# Reshaping a nanobody against a four helix bundle protein

The target was a four helix bundle protein from the Parcubacteria group.

Target sequence: MQHEKQGERGQKETLHSYRNLLIWQKAFLIAKEIYKLTELFPKEERYGLISQLRRAGVSVVSNIAEGFSRKTEKEKIQFAVIAFGSAAEIETQLLLAKELQFATKEEFEKTEHLVLEVRKILNSYLLKQRQVKQ

Starting nanobody, numbered sequentially along the chain: QVQLVESGGGLVQAGGSLRLSCAASGFTFSSYVMHWYRQAPGKEREWVAAIVEDSGATHYADSVKGRFTISRDNAKNTVYLQMNSLKPEDTAVYYCNVIVRPGGGIGIEYWGQGTQVTVSS

The two are predicted to dock like this:
């Protein structure tokens, strides 16, 4: 058995293994739910909160995937911080959109719960990293 | 004056079908997303379906997906809910809903008075 074949298989599996992470799965679902939710928003918001929410939703899941793929713990932490900030941006923009009644309260609920779950997971990870680095 | 009037409810046996209508007036109907909601006795109001303003994308609650179809006729200012394969758990008052934004400001939510759907086993 050639070590080149075994190494290539290992690299391929590593590139896709973040899809098994619960945090990635929840963040991917947030992005999908944001696209569905923002279809209900006033079309005047196409280049306002519709665009901003969609960008932030993609940012959360993209940064989780990128951090998982990085070699160093410093880089992994850096991308987790970015994902956490993007999740906070989504939470704020959802609250604003809800207060402006861009959709009904019920239509926001699923996305809000998912965002809170992802923020809690990222916060726990980041707090653990601070304790290790004392 | 924004007005939404639902009709087409009634008593139907399980497995049957009904078509609900919501006639809208007092706003530019073709410019707004239209929604259906329902409320069963003793339960919270539940979102059912939405249709975007240009007869484009439709969205459904998981509990009705594949059985219910939302549609609209902008020429008649009417939104419809075709309900097939009805189950006793579909028994509820069904409401039409819109959020209207006069002058582009904060949305104002309007509800119809509802139409009763009763599904017997």
């Amino acid at each position: 058995m050639q070590h080149e074949k075994q190494g290539e298989r290992g690299q391929k599996e590593t590139l896709h293994s973040y899809r098994n992470l619960l945090i990635w799965q929840k963040a991917f679902l947030i992005a999908k739910e944001i696209y569905k939710l923002t279809e209900l928003f006033p079309k005047e918001e196409r280049y306002g909160l519709i665009s901003q929410l969609r960008r932030a939703g993609v940012s959360v899941v993209s940064n989780i995937a990128e951090g998982f793929s990085r070699k160093t713990e410093k880089e992994k932490i850096q991308f987790a911080v970015i994902a956490f900030g993007s999740a906070a941006e989504i939470e704020t923009q959802l609250l604003l959109a809800k207060e402006l009644q861009f959709a009904t309260k019920e239509e926001f609920e699923k996305t809000e719960h998912l965002v809170l779950e992802v923020r809690k997971i990222l916060n726990s990870y980041l707090l653990k990293q601070r304790q290790v680095k004392q | 004056q924004v007005q939404l009037v639902e009709s087409g409810g009634g008593l139907v046996q399980a497995g049957g079908s009904l078509r609900l209508s919501c006639a809208a007036s007092g706003f530019t109907f073709s410019s707004y997303v239209m929604h259906w909601y329902r409320q069963a006795p003793g339960k919270e109001r539940e979102w059912v379906a939405a249709i975007v303003e240009d007869s484009g994308a439709t969205h459904y609650a998981d509990s009705v997906k594949g059985r219910f179809t939302i549609s609209r006729d902008n020429a008649k200012n009417t939104v419809y809910l075709q309900m097939n394969s009805l189950k006793p758990e579909d028994t509820a008052v069904y409401y039409c809903n819109v959020i209207v934004r006069p002058g582009g400001g904060i949305g104002i939510e309007y509800w119809g008075q509802g139409t009763q759907v009763t599904v017997s086993s």

Every structure and binding outcome described here was predicted by computer, and none was measured.

## The CDR3 loop

The first candidate carried two CDR3 mutations, I108H and E109T. I108 had no consistent contact with the target, and E109 only grazed target Q101 and T104. The pair was predicted to destabilize the complex, so the starting design remained the parent. No reliable binding arrangement emerged, and the sparse original contacts did not explain why.

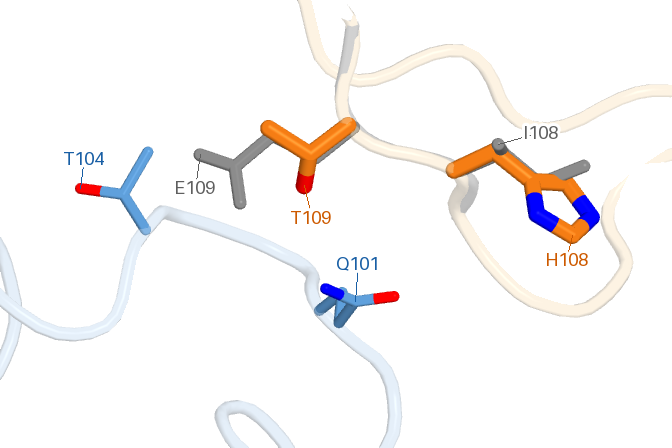
I108H and E109T overlaid on the parent's pose near target Q101 and T104, with old side chains gray, new ones orange and target residues blue. Throughout, dashed lines are the polar contacts of just the one model drawn; some don't hold up in repeat predictions, and the text doesn't count them.

G107N added an amide side chain where the binder's glycine lightly touched target L100 and Q101. This mutation was also predicted to destabilize the complex. The nanobody could not be placed with confidence, perhaps because the loop needed the small size or backbone freedom of glycine.

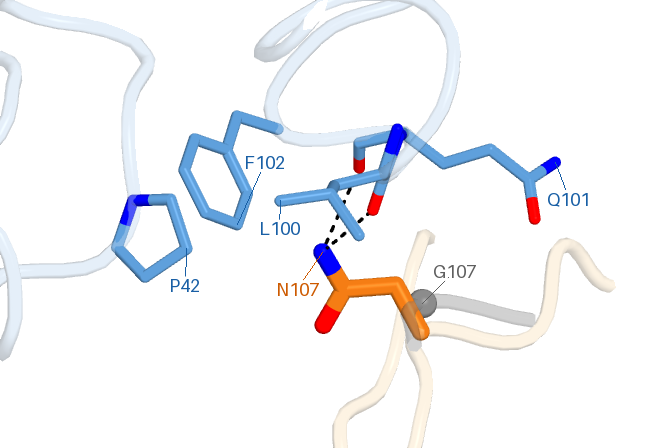
G107N beside target P42, L100, Q101 and F102.

R101M replaced a CDR3 arginine that rested against target P42 and F102. The prediction was a less stable complex, and the parent was kept. Methionine ordinarily suits such nonpolar neighbors, and without a dependable model of the bound candidate the cause remained unclear.

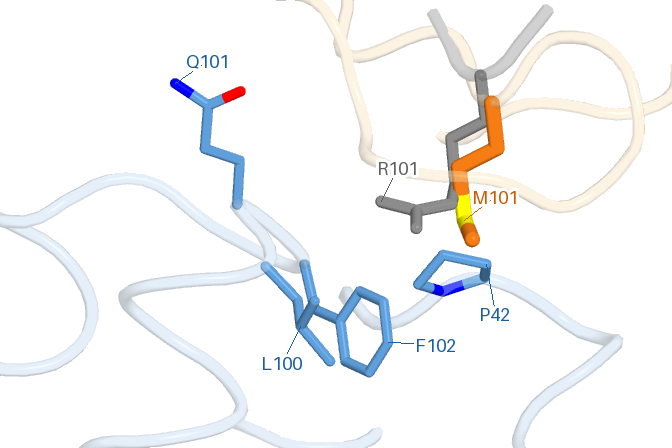
R101M among target P42, L100, Q101 and F102.

## CDR2, CDR1 and the target's loops

In CDR2, E53Y exchanged a glutamate that only just reached target K43 for tyrosine. It was predicted to stabilize the complex, and this candidate became the parent. Y53 lay against target K43 and hydrogen-bonded to the backbone of target F41 and K43. Tyrosine probably suited the site because its ring could cover lysine's hydrocarbon stem while its hydroxyl reached exposed backbone.

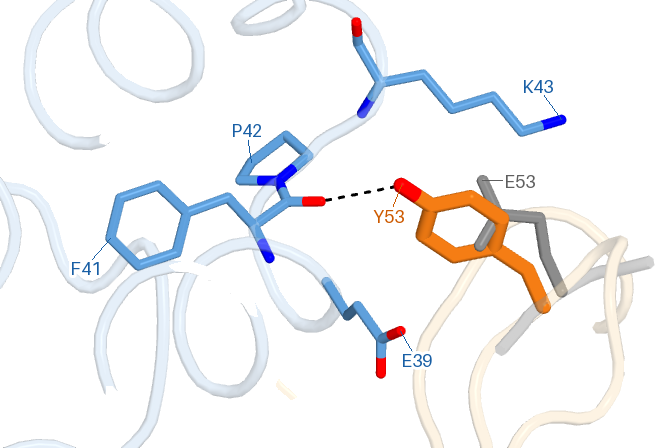
E53Y next to target E39, F41, P42 and K43.

The next candidate combined H35R in CDR1 with R101M in CDR3. H35 touched target T104 and hydrogen-bonded to target E107, while R101 still lay against target P42 and F102. Together the mutations were predicted to stabilize the complex greatly, and both joined Y53 in the new parent.

R35 pressed against target T104 and E107 and formed a salt bridge with the latter. M101 kept the arginine's partners, and the backbone of binder G107 gained a hydrogen bond to target Q101. The new charge pair was a plausible source of the gain, especially as R101M alone had been unfavorable in the starting design. However, H35R was never tried alone, so the credit belonged to the pair.

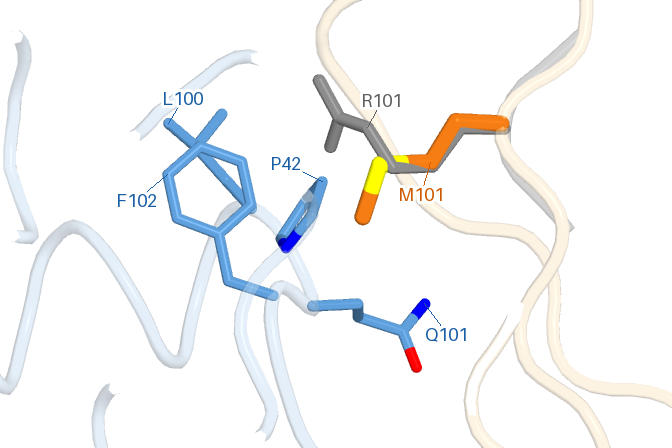
R101M, made together with H35R, near target P42, L100, Q101 and F102.

R35L and I106D then altered the arginine that engaged target T104 and E107 and a CDR3 isoleucine that leaned on target L100. This combination was predicted to destabilize the complex severely and was dropped. It gave no trustworthy bound structure. Leucine could not supply the salt bridge, and aspartate would bring a charge to a nonpolar contact, so either mutation could have been responsible.

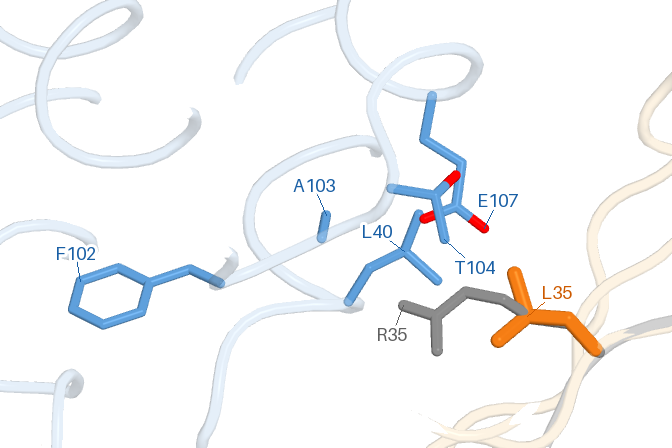
R35L overlaid on the parent's pose, with target L40, F102, A103, T104 and E107.

## Around target L100, Q101 and E39

G107A added a methyl group to the CDR3 glycine, whose backbone now hydrogen-bonded to the backbone of target L100 and to target Q101. Even this small addition was predicted to destabilize the complex, and glycine stayed. A107 merely brushed those two residues, and binder I99 lost its packing against target Q101 and A103. A side chain here probably kept the loop from lying close enough to form its backbone bonds.

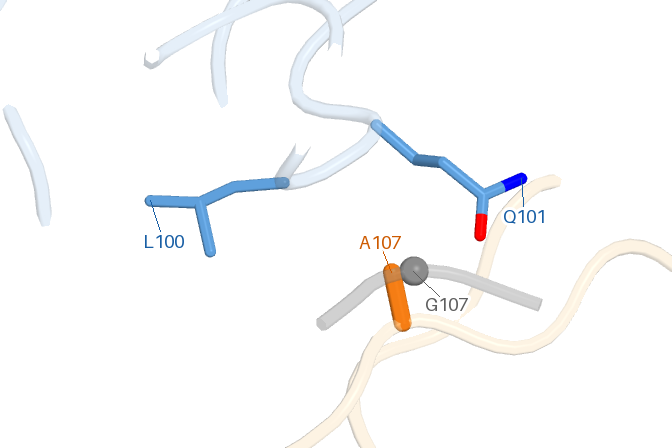
G107A facing target L100 and Q101.

Another candidate paired A57S in CDR2 with I106L in CDR3. A57 sat at the fringe of target E39, and I106 contacted target L100. Predicted stability was essentially unchanged, so neither mutation was adopted. S57 remained marginal and L106 met the same target leucine, suggesting that either branched nonpolar side chain could serve at binder position 106.

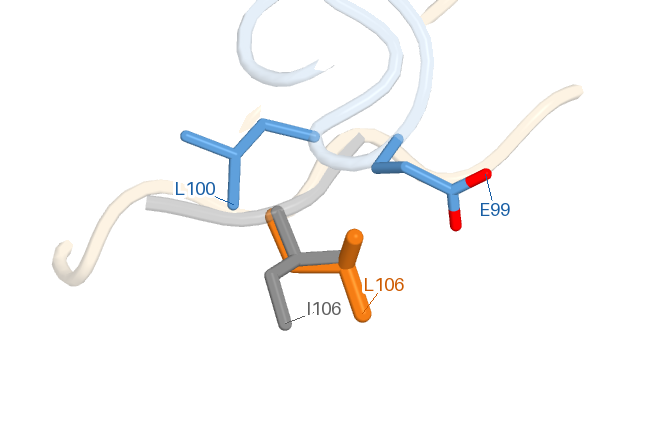
I106L alongside target E99 and L100.

V52Y introduced an aromatic ring where a CDR2 valine nestled against target E39. A large destabilization was predicted, and the parent stood. The candidate had no well-defined placement on the target, possibly because tyrosine did not fit a space suited to valine's compact shape.

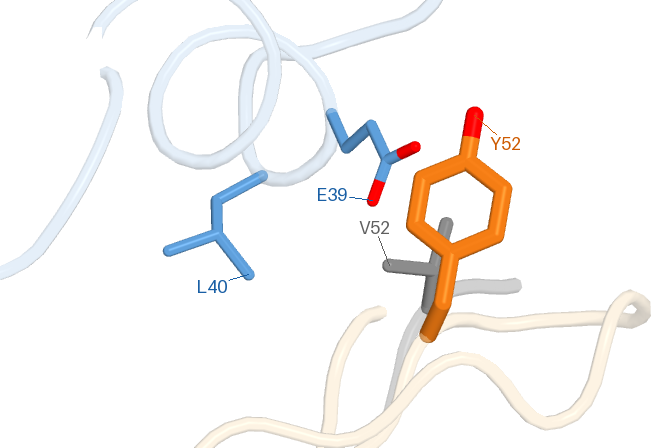
V52Y near target E39 and L40.

With E109W, tryptophan replaced the CDR3 glutamate that skimmed target Q101 and T104. The mutation was predicted to destabilize the complex strongly and was discarded. W109 did pack against both residues, and binder Y32 and M101 picked up contacts with target E44. However, binder Y37 lost its hydrogen bond and packing with target E106, and binder I99 parted from target Q101. The ring may have shifted the nanobody, gaining local contact at the expense of more useful interactions elsewhere.

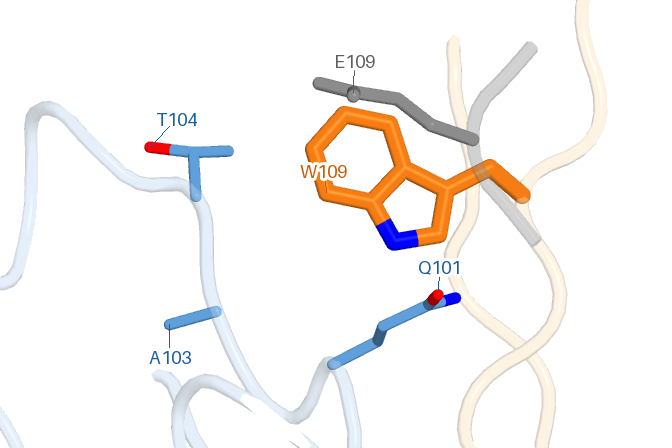
E109W with target Q101, A103 and T104.

V52F and G107N together changed the valine beside target E39 and the glycine bonded to target L100 and Q101. The complex was predicted to be far less stable, and neither mutation was kept. No convincing binding mode was found. A ring at binder position 52 and asparagine at 107 had each been unfavorable before, so both may have contributed.

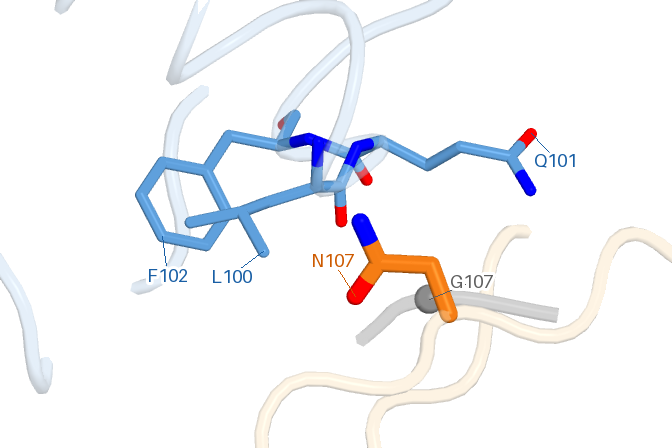
G107N overlaid on the parent's pose beside target L100, Q101 and F102.

## CDR2 along target K36 to K43

Y53E restored the original glutamate in place of the tyrosine that engaged target F41 and K43. The reversal was predicted to destabilize the complex, so tyrosine was retained. E53 still packed against target K43 but made neither backbone hydrogen bond. This supported the inference that those bonds mattered more than placing an opposite charge near the lysine.

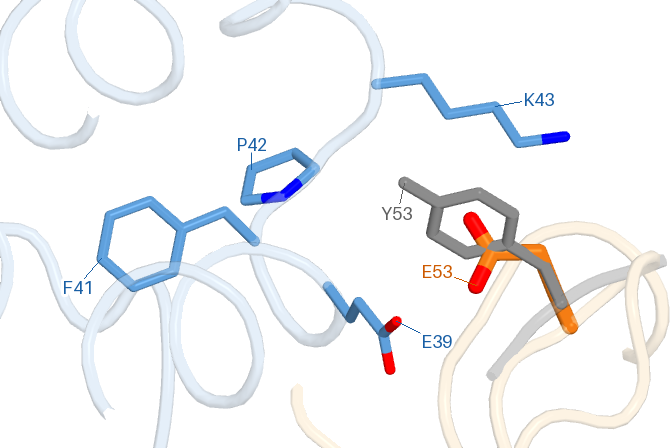
Y53E next to target E39, F41, P42 and K43.

V52S and H59N put smaller polar residues at two CDR2 positions. V52 contacted target E39, while H59 spanned target K36, E39 and L40 and hydrogen-bonded to that glutamate. The mutations were predicted to destabilize the complex sharply and were set aside. The bound arrangement was uncertain. Reduced packing against this target helix was a reasonable explanation, though the two effects could not be separated.

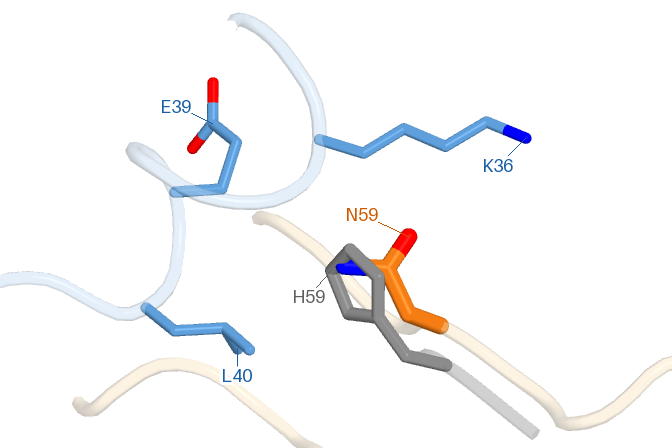
H59N beside target K36, E39 and L40.

## CDR3 and the rim of the interface

N97M and E109S changed two peripheral CDR3 residues. Both had glancing contact with target T104, and E109 also with target Q101. The candidate was predicted to destabilize the complex considerably, leaving the parent in place. M97 remained peripheral, and S109 had no lasting contact. Binder R35 gained a hydrogen bond to the backbone of target L40 but stopped packing against target T104, while binder W47 and I99 lost packing against target E107 and Q101, respectively. These scattered changes suggested a shift across the interface that could not be assigned to either mutation.

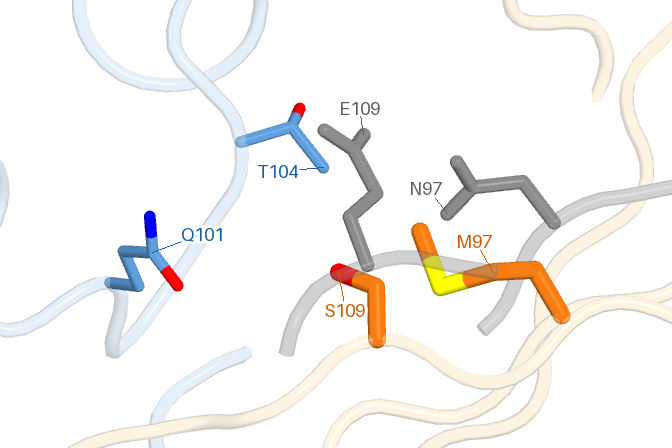
N97M and E109S near target Q101 and T104.

E109N alone placed a shorter, neutral amide at that same light contact with target Q101 and T104. It too was predicted to destabilize the complex greatly and was not kept. N109 grazed the same residues, but target Q101 lost its packing with binder I99 and its hydrogen bond with the backbone of binder G107. Every replacement tried for E109 removed its negative charge, so the glutamate may have helped position CDR3. Its direct contacts did not account for so large an effect.

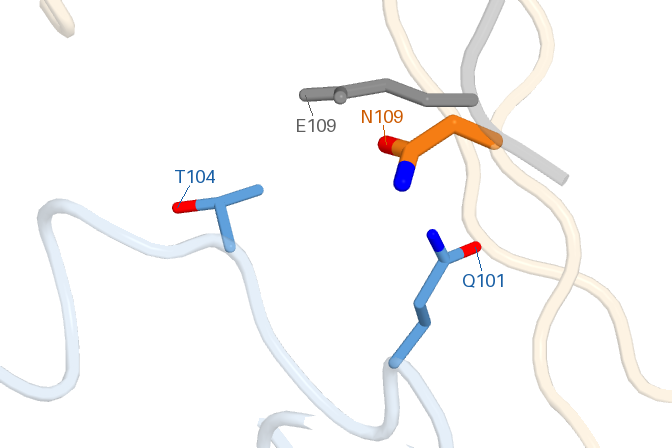
E109N facing target Q101 and T104.

A57L and G107K enlarged the CDR2 alanine at the edge of target E39 and the CDR3 glycine bonded to target L100 and Q101. The prediction was a much less stable complex, and the parent was unchanged. The nanobody's position could not be established. Lysine probably disturbed the close backbone approach that glycine allowed, although a contribution from L57 could not be excluded.

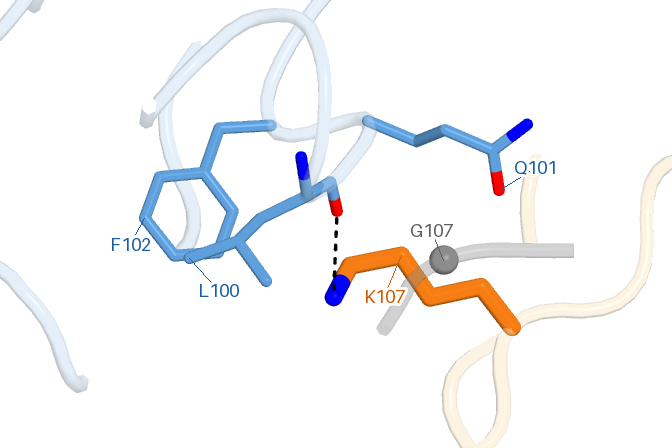
G107K with target L100, Q101 and F102.

## The whole interface

The best design carried H35R, E53Y and R101M. It was predicted to form a far more stable complex than the starting nanobody, with a confidently modelled interface.

Final sequence: QVQLVESGGGLVQAGGSLRLSCAASGFTFSSYVMRWYRQAPGKEREWVAAIVYDSGATHYADSVKGRFTISRDNAKNTVYLQMNSLKPEDTAVYYCNVIVMPGGGIGIEYWGQGTQVTVSS

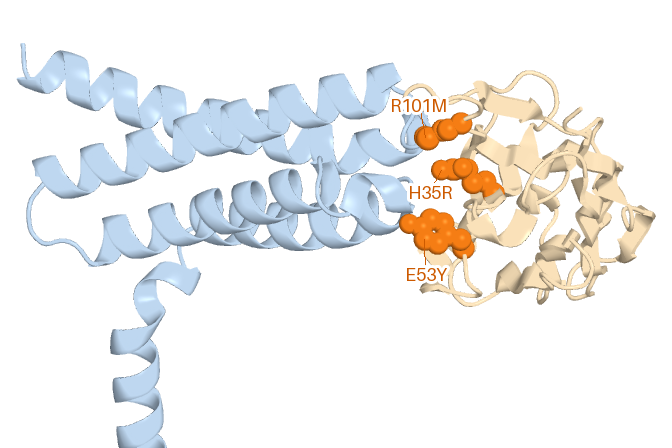
The final complex, with the target pale blue, the binder pale orange and the side chains from H35R, E53Y and R101M as orange spheres.

Around target T104, E106 and E107, the predictions favored a positive charge supported by aromatic hydrogen-bond donors. Binder R35 supplied the salt bridge, and framework residues Y37 and W47 added hydrogen bonds and packing. Along target K36 to K43, the favored binder had compact valines at 33 and 52, a histidine at 59 that both packed and hydrogen-bonded, and a tyrosine at 53 that reached the target backbone.

Against target P42 and L100 to T104, the predictions favored nonpolar CDR3 side chains: I99, M101 in the company of R35, and isoleucine or leucine at 106. They also favored keeping binder G107 for its backbone hydrogen bonds and binder E109 despite its slight contact. They argued against aromatic rings at binder position 52, added side chains at 107 and neutral replacements at 109, as well as the paired mutations that shrank residues 52 and 59 or removed the charge at 35 while adding one at 106.